Q: The target is a GIY-YIG domain-containing protein from the Bacteroidota/Chlorobiota group: MFYVYIIFSESLNIYYKGFSTNIETRLIYHNSGKSPYTSKANDWELLYYLSHETKREALIEEKRLKKLNRTSIENLISKFNK

The starting binder is an antibody Fv, numbered sequentially along each chain: VH: QVQLQESGPGLVKPSETLSLTCTVSGFSVTRHSVHWVRQAPGKGLEWLGVIYGGGVTFYNTPFTSRLTISVDTSKNQFSLKLSSVTAADTAVYYCARLPNGSPGHWGQGTLVTVSS VL: EIVLTQSPDFQSVTPKEKVTITCRASQSIGIYLHWYQQKPDQSPKLLIKHASELESGIPSRFSGSGSGTDFTLTINSLEAEDAATYYCQQSLIAPYTFGQGTKLEIK

Predicted complex (target, then binder):
């Protein structure tokens, strides 16, 4: 399974969108300070994810999420939790 | 210094809506999250949900259809509403800052009893 | 959802003894495990954050260890005031979850 996800840092007030085959391991990596974009915080939390059967589908969705503005991201997270 | 204080009616009738307020100071309500946690008498802690500084909410799965968490930035107040309550919703309710980049701070809690 | 299982549920202890409480996560949570103390009619009080970081103002007899799925809270020389219920909590993945609690009583 291939996952597209959104994580949030309260300290930075930033959403980050990514792709992984293992979300738990990826989230620990983001919180480890080793990633170029996420290294400035250790308080990343998973707020959204969606599974895809193919890598191609996941990468298309990741590109779509990276183009969304903040309001659209927040709406998506709200619908996901409902 | 960070402070949180819960308030609301101590008694709620079954099927009605439980409504609580958390009044805060010492941190920015537009930049920081507040969590709600409850504890039934003699039982453990149960996480209900969170509101982040941007107004985005995330609810624990059993509560997604009944729970609303909101913020009034002009009053430095967070609100919790839980609809269609039963006796199982009798608990002490806390608002809190939880660790994940923040120091832990809890309100003193408020008991809500659901009874006829 | 990540399930946290504490052991033991209850322990009767003698002052000055070493006490160990464990918390096991249903999947890896790295170091994103926190420990709380709760006395009767009080709010929970944070003791240890991120598995092993002692919170400011907490006595050094408290310590935490572990990572991944297995975590331990240790009280090296128990004092009477340490009689309380102890909870672990994870913060890696929402919804946040708590262990079921471990009650310590003084003999």
């Amino acid at each position: 399974m291939f996952y597209v996800y959104i994580i949030f840092s309260e300290s930075l007030n930033i959403y980050y969108k990514g792709f992984s085959t293992n979300i738990e391991t990826r989230l620990i990596y983001h919180n480890s300070g080793k990633s170029p974009y996420t290294s400035k915080a250790n308080d990343w939390e998973l707020l959204y994810y969606l599974s895809h059967e193919t890598k191609r589908e996941a990468l298309i969705e990741e590109k779509r999420l990276k183009k969304l503005n903040r309001t659209s991201i927040e709406n998506l997270i709200s619908k996901f939790n409902k | 210094q960070v402070q949180l204080q819960e308030s609301g009616p101590g008694l709620v009738k079954p099927s009605e809506t439980l409504s609580l307020t958390c009044t805060v100071s010492g941190f920015s309500v537009t930049r920081h999250s507040v969590h709600w946690v409850r504890q039934a008498p003699g039982k453990g802690l149960e996480w209900l949900g969170v509101i982040y500084g941007g107004g985005v909410t995330f609810y624990n799965t059993p509560f997604t259809s009944r729970l609303t968490i909101s913020v009034d930035t002009s009053k430095n107040q967070f609100s919790l509403k839980l609809s269609s309550v039963t006796a199982a919703d009798t608990a002490v309710y806390y608002c809190a800052r939880l660790p994940n980049g923040s120091p832990g701070h809890w309100g003193q809690g408020t008991l809500v009893t659901v009874s006829s | 959802e990540i399930v946290l299982t504490q052991s033991p549920d209850f322990q009767s202890v003698t002052p000055k003894e070493k006490v160990t409480i464990t918390c096991r996560a249903s999947q890896s949570i790295g170091i994103y495990l926190h420990w709380y103390q709760q006395k009767p009619d009080q709010s929970p009080k944070l003791l240890i954050k991120h598995a092993s970081e002692l919170e400011s103002g907490i006595p050094s007899r408290f310590s935490g260890s572990g990572s991944g799925t297995d975590f331990t809270l240790t009280i090296n020389s128990l004092e009477a005031e340490d009689a309380a219920t102890y909870y672990c909590q994870q913060s890696l993945i929402a919804p946040y979850t708590f262990g079921q609690g471990t009650k310590l009583e003084i003999k």

A: All the structures and binding outcomes here are computed predictions, not measurements.

Q: The first trial pairs heavy-chain F58L with heavy-chain N100L. Does that hurt or help binding?

A: It helps predicted binding. In CDR-H2, heavy-chain Phe58 lies against the target's Leu47 and Asn81, and the smaller leucine keeps only Asn81. In CDR-H3, heavy-chain Asn100 hydrogen-bonds to the target's Glu45 and the backbone of Asp43, whereas leucine simply rests against Glu45.

Elsewhere, light-chain Tyr96 loses its hydrogen bond to the target's Glu45, but light-chain Leu92 and Ile93 gain contact with Leu46 and Leu47, respectively, on a target strand. That hydrophobic packing may outweigh the lost hydrogen bonds, though neither edit can be credited alone. Both enter the template, the best design so far, on which each new trial builds.

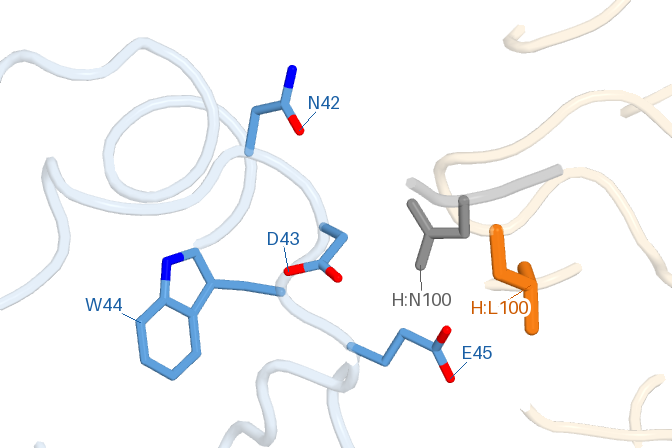
Heavy-chain N100L, with the old side chain gray, the new one orange, and the target's Asn42, Asp43, Trp44 and Glu45 blue. Each close-up shows one of several predicted models, with close polar atoms joined by dashes; the text counts only contacts that most of the models share.

Q: Does light-chain I93S reduce affinity for the target?

A: Yes, predicted affinity falls sharply. Light-chain Ile93, in CDR-L3, nestles against the target's Leu46, Leu47, Tyr49 and Phe80. With serine, no reliable bound structure emerges. A small polar side chain probably cannot cover this hydrophobic patch, and the template keeps isoleucine.

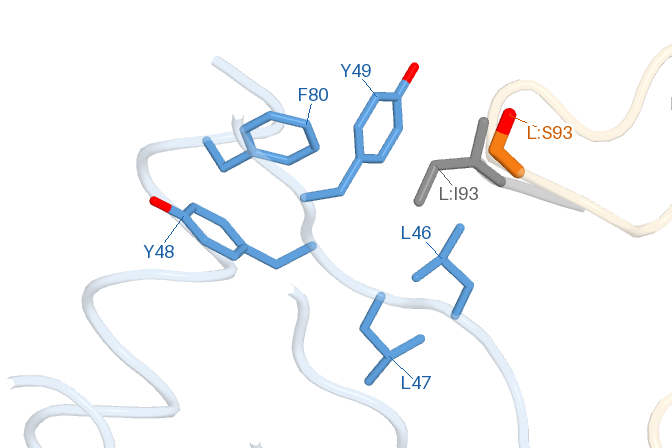
Light-chain I93S beside the target's Leu46, Leu47, Tyr49 and Phe80.

Q: Light-chain S28K with light-chain Y96F: keep or toss, binding-wise?

A: Either, as predicted binding is about the same. Light-chain Ser28, in CDR-L1, hydrogen-bonds to Glu24 on a target helix. Lysine lies against that glutamate without forming a salt bridge. Light-chain Tyr96 only grazes the target's Glu45, Leu46 and Leu47, and phenylalanine makes no consistent contact. Meanwhile, light-chain Tyr32 gains a hydrogen bond to the backbone of the target's Leu27. The small gains and losses may cancel, and neither edit is carried forward.

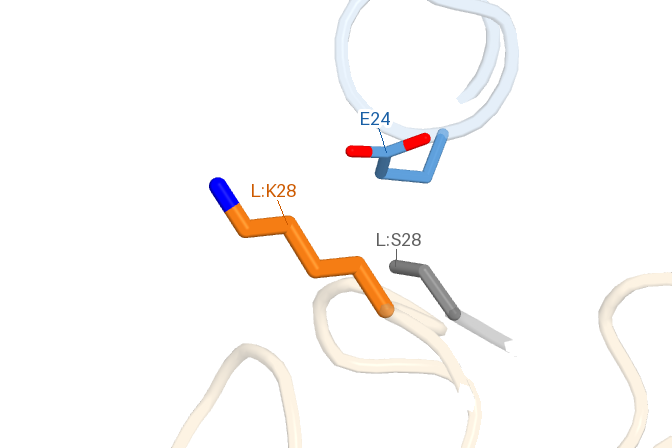
Light-chain S28K next to the target's Glu24.

Q: Say whether heavy-chain Y52N with light-chain Q27Y hurts or helps.

A: It hurts modelled binding badly. Heavy-chain Tyr52, in CDR-H2, sets its ring against the target's Phe8 and Leu47 and hydrogen-bonds to Glu45. Light-chain Gln27, in CDR-L1, merely brushes the target's Tyr49. The variant cannot be placed on the target with confidence. Losing the ring is the likelier cause, but the edits are not separated. The template stands.

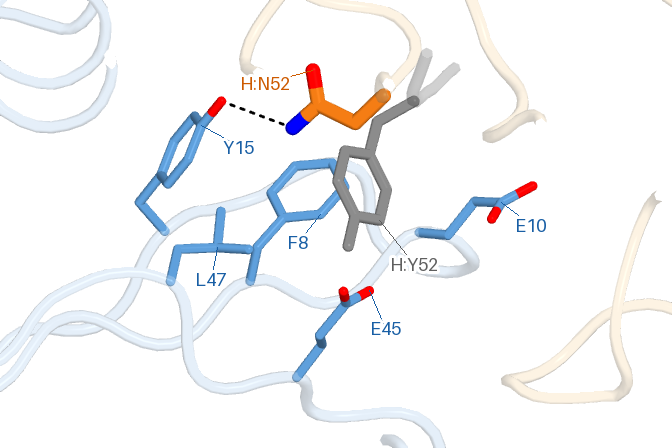
Heavy-chain Y52N among the target's Phe8, Glu45 and Leu47.

Q: Does heavy-chain Y52W with light-chain Y32F lower affinity?

A: Yes, a large drop is predicted, and the binding geometry becomes uncertain. Tryptophan keeps heavy-chain position 52 aromatic, but it is bulkier and lacks the hydroxyl that reaches the target's Glu45. Light-chain Tyr32, in CDR-L1, leans on the target's helical Leu27 and Ile28, and phenylalanine removes its hydroxyl too. An aromatic ring alone appears insufficient at one or both sites, and both tyrosines stay.

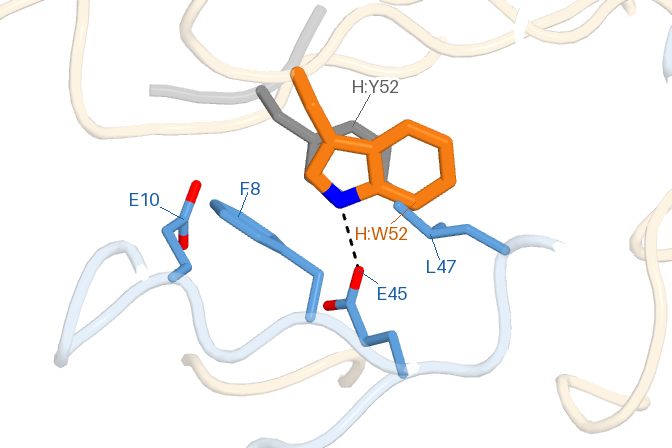
Heavy-chain Y52W with the target's Phe8, Glu10, Glu45 and Leu47.

Q: Keep or toss light-chain I31M together with light-chain I93L?

A: Either, since computed binding hardly changes. Light-chain Ile31, in CDR-L1, touches the target's Ile28, while methionine finds no lasting partner. Leucine at light-chain position 93 keeps the target's Leu46 and picks up Glu24, but leaves Leu47, Tyr49 and Phe80.

The binder also shifts. Heavy-chain Arg31 and Val56 reach the target's Asn13 and Ile77, respectively, and light-chain Tyr32 trades the target's Leu27 for Asn31. Light-chain Ser28 loses its bond to the target's Glu24, and light-chain Leu92 leaves the target's Leu46. Position 93 seems to tolerate another hydrophobic residue better than it does serine, but the template is unchanged.

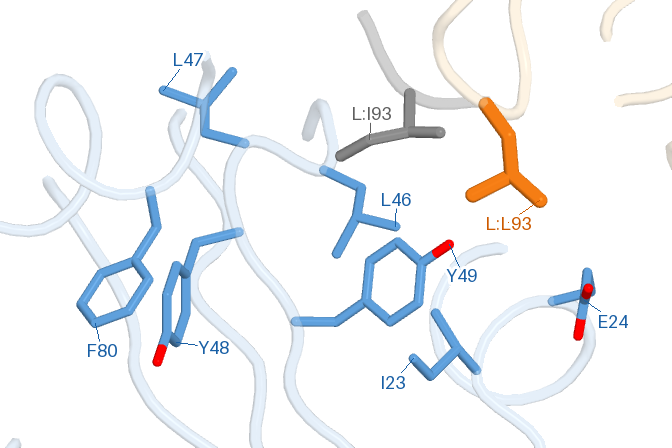
Light-chain I93L near the target's Glu24, Leu46, Leu47, Tyr49 and Phe80.

Q: Do heavy-chain H32R and heavy-chain L58F together hurt or help?

A: They hurt predicted binding severely, leaving no dependable complex. Heavy-chain His32, in CDR-H1, hydrogen-bonds to Glu10 in a target loop. Arginine has a suitable charge but may be too long for the site. The other edit restores the starting phenylalanine beside the target's Asn81, undoing part of the earlier winning pair, so it could contribute as well. Neither is adopted.

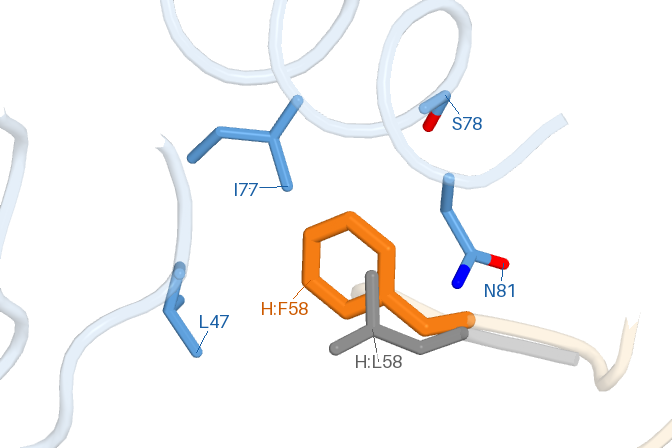
Heavy-chain L58F, overlaid on the template's pose, with the target's Leu47, Ile77, Ser78 and Asn81.

Q: Does light-chain Y32I alone reduce affinity?

A: Yes, affinity is predicted to decrease. The tyrosine spans the target's Leu27 and Ile28, while isoleucine reaches only Leu27. Light-chain Tyr96 regains its hydrogen bond to the target's Glu45, apparently without making up the difference. The broad ring probably covers this helix better, and it remains in the template.

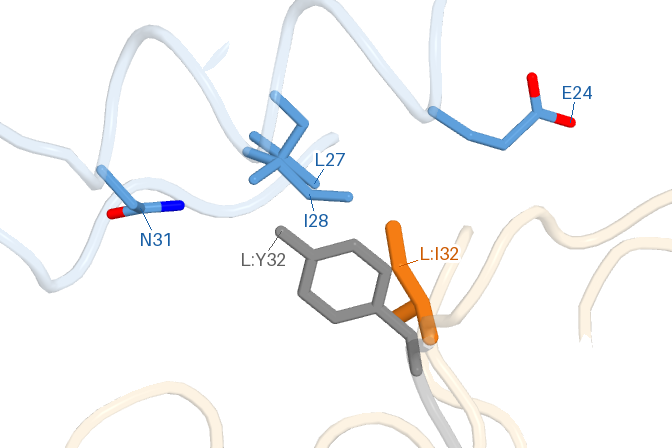
Light-chain Y32I facing the target's Glu24, Leu27, Ile28 and Asn31.

Q: Heavy-chain L58Y plus light-chain Y32F: keep or toss?

A: Toss, because modelled binding is far worse and no convincing arrangement is found. The heavy-chain edit puts a large ring where leucine meets the target's Asn81. The light-chain edit removes the hydroxyl from the ring lying on the target's Leu27 and Ile28. Crowding at the first site or a lost polar group at the second could be responsible.

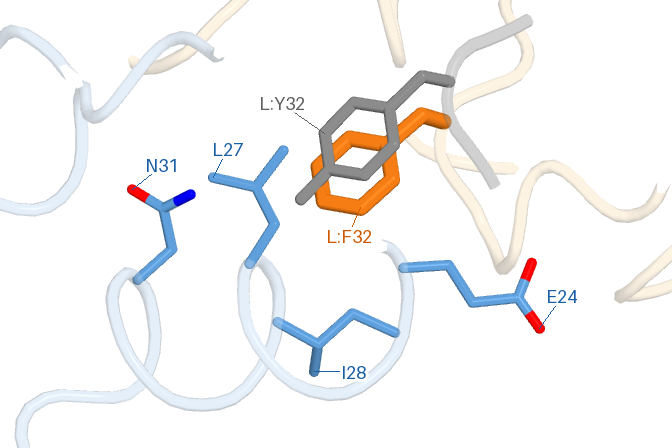
Light-chain Y32F alongside the target's Leu27, Ile28 and Asn31.

Q: Does combining light-chain I31Y and light-chain Y96V hurt or help?

A: It hurts greatly in the prediction. Tyrosine adds bulk where light-chain Ile31 meets the target's Ile28, and valine removes a CDR-L3 ring that only skims the target's Glu45, Leu46 and Leu47. The earlier methionine and phenylalanine at these positions are tolerated, so shape may matter more than those particular contacts. With no trustworthy structure for the variant, that remains a guess. Both edits are dropped.

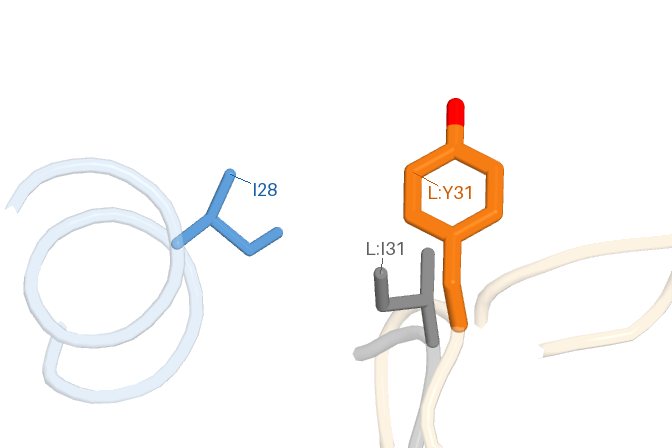
Light-chain I31Y beside the target's Ile28.

Q: Is affinity reduced by light-chain G30R with light-chain Y32F?

A: Yes, computed affinity drops steeply, and the binder's placement is unresolved. Light-chain Gly30 scarcely reaches the target's Glu24. Arginine might pair with that acid, but replacing glycine can also strain a loop such as CDR-L1. Light-chain Y32F, over the target's Leu27 and Ile28, again accompanies a large loss, which casts suspicion on it without isolating it. The template takes neither edit.

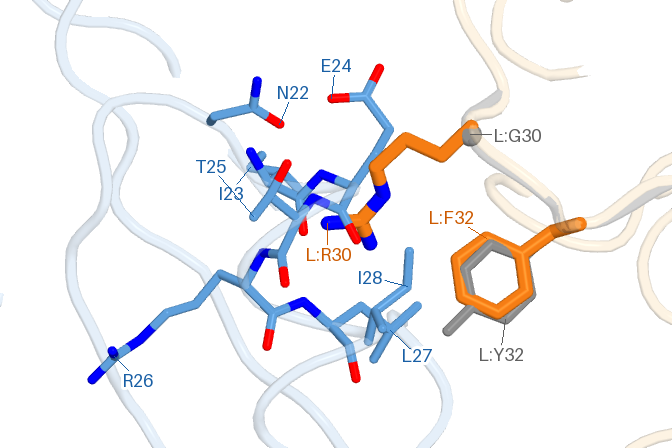
Light-chain Y32F and G30R, superimposed on the template's pose, near the target's Glu24, Leu27 and Ile28.

Q: Keep or toss heavy-chain G101I with light-chain Y32N?

A: Toss, as binding is expected to be much weaker. Heavy-chain Gly101, in CDR-H3, makes glancing contact with the target's Asp43, and isoleucine may crowd that loop. Asparagine at light-chain position 32 gives up the ring covering the target's Leu27 and Ile28. No credible complex is available to show which matters more.

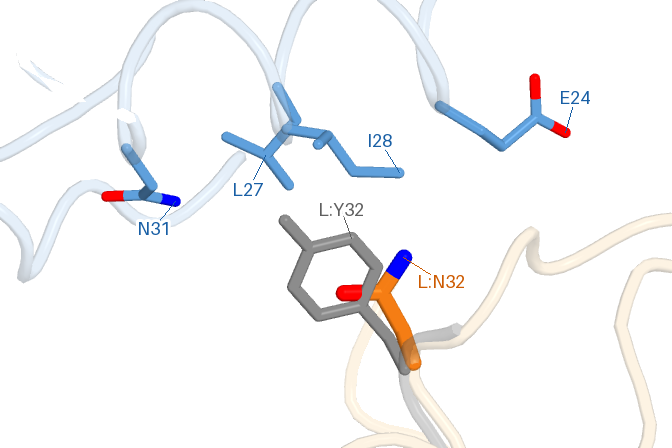
Light-chain Y32N, placed on the template's pose, with the target's Leu27, Ile28 and Asn31.

Q: Say whether light-chain S91N with light-chain A94L hurts or helps.

A: It hurts predicted binding by a wide margin. Both sit in CDR-L3, where Ser91 has no regular target partner and Ala94 just brushes the target's Asn81. The variant has no well-defined binding mode, and the old contacts do not explain so large a loss. The template stays as it is.

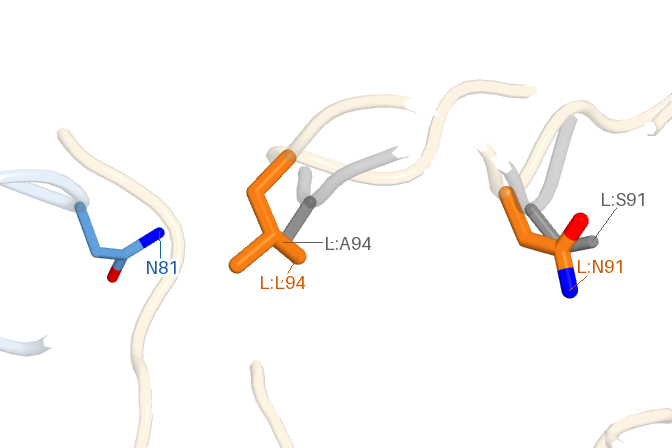
Light-chain A94L and S91N, overlaid on the template's pose, with the target's Asn81.

Q: Does heavy-chain L58F with light-chain S91N cost affinity?

A: Yes, modelled affinity is far lower, again without a reliable complex. Phenylalanine replaces the heavy-chain leucine against the target's Asn81, and asparagine replaces a light-chain serine that does not engage the target. Each edit also appears in another losing pair, so the blame cannot be assigned. Neither is kept.

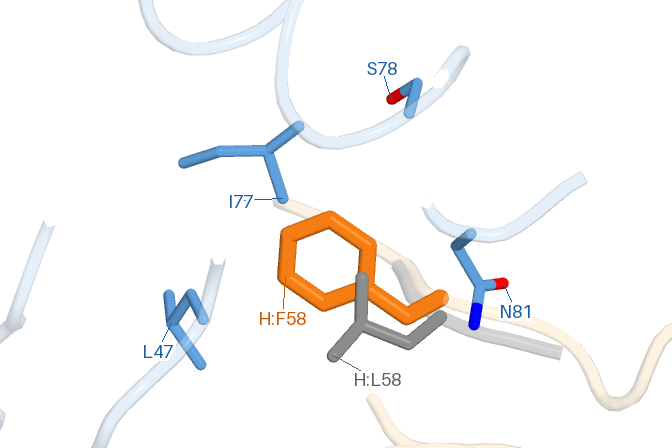
Heavy-chain L58F, set onto the template's pose, near the target's Leu47, Ile77 and Asn81.

Q: Light-chain S91R by itself: keep or toss?

A: Keep, because predicted binding improves. Where serine has no stable contact, arginine forms a salt bridge with Glu45 on the target strand. Its length and positive charge, both of which asparagine lacks, probably explain the gain. Light-chain Arg91 joins the template.

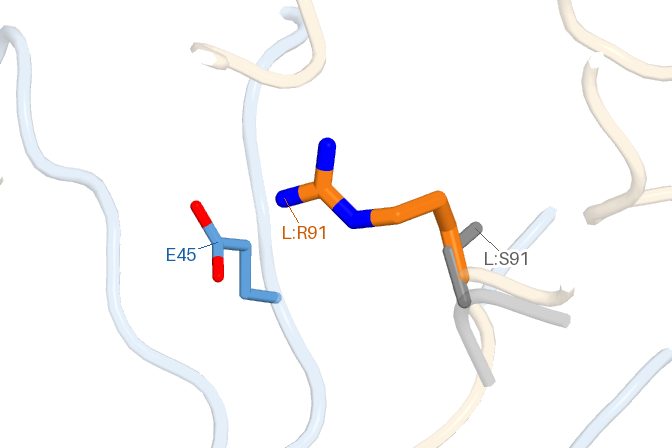
Light-chain S91R with the target's Glu45.

Q: Do light-chain S28I and light-chain L92F hurt or help?

A: They help, according to the prediction. Light-chain Ile28 rests against the target's Glu24 in place of serine's hydrogen bond. In CDR-L3, light-chain Leu92 touches only the target's Leu46, whereas phenylalanine also reaches Ile23, Glu24 and Leu27, bridging strand and helix. Light-chain Tyr32 gains a hydrogen bond to the backbone of the target's Ile28. The wider packing is a plausible cause, though the credit belongs to the pair. Both enter the template.

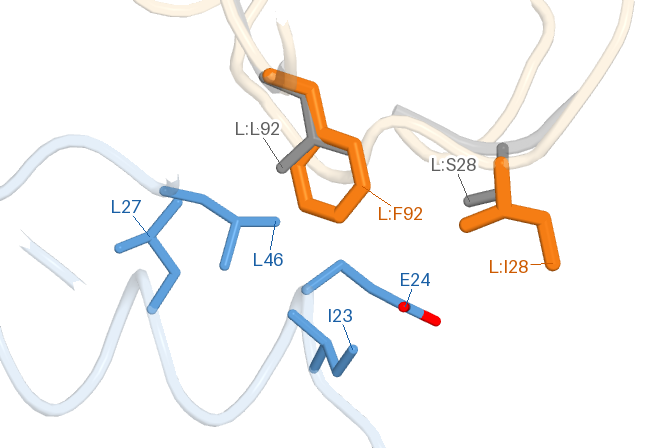
Light-chain L92F and S28I with the target's Ile23, Glu24, Leu27 and Leu46.

Q: Which design is best overall?

A: The one carrying heavy-chain F58L and N100L with light-chain S28I, S91R and L92F. It is predicted to bind far better than the starting design, with a confidently modelled interface. Its sequence is: VH: QVQLQESGPGLVKPSETLSLTCTVSGFSVTRHSVHWVRQAPGKGLEWLGVIYGGGVTLYNTPFTSRLTISVDTSKNQFSLKLSSVTAADTAVYYCARLPLGSPGHWGQGTLVTVSS VL: EIVLTQSPDFQSVTPKEKVTITCRASQIIGIYLHWYQQKPDQSPKLLIKHASELESGIPSRFSGSGSGTDFTLTINSLEAEDAATYYCQQRFIAPYTFGQGTKLEIK

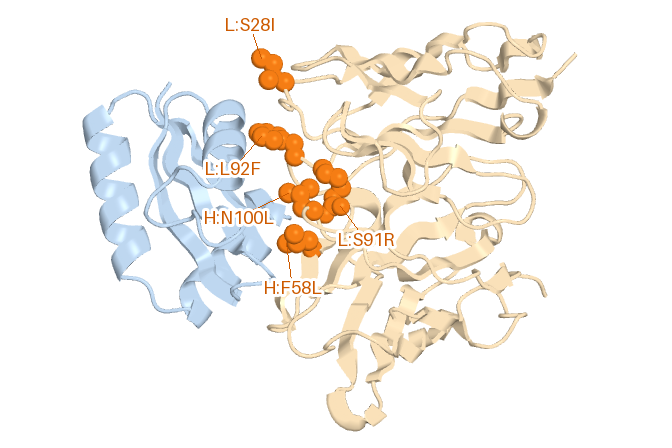
The whole final complex, with the target pale blue, the binder pale orange, and side chains that differ from the start as orange spheres.

Q: What does this target want from a binder?

A: The predictions favor hydrophobic cover for its strand and neighboring helices. That means isoleucine at light-chain position 93 over the target's Leu46, Leu47, Tyr49 and Phe80, and phenylalanine at light-chain position 92, adopted together with light-chain Ile28. Tyrosine suits light-chain position 32, where in the final model it both covers the target's Leu27 and Ile28 and hydrogen-bonds to their backbone and to Asn31. Leucines at heavy-chain positions 58 and 100 are favored as a pair.

They also favor polar partners for the target's Glu10 and Glu45. Glu10 takes a salt bridge from heavy-chain Arg97 and hydrogen bonds from heavy-chain Ser33. Glu45 takes a salt bridge from light-chain Arg91 and hydrogen bonds from heavy-chain Tyr52 and light-chain Tyr96.

The clearest things to avoid are a small polar residue at light-chain position 93 and loss of the ring at light-chain position 32. With less certainty, because the edits come in pairs, the predictions also disfavor removing that ring's hydroxyl, replacing heavy-chain Tyr52 or His32, putting an aromatic residue at heavy-chain position 58 or asparagine at light-chain position 91, and adding bulk at the loop glycines and alanine that only graze the target.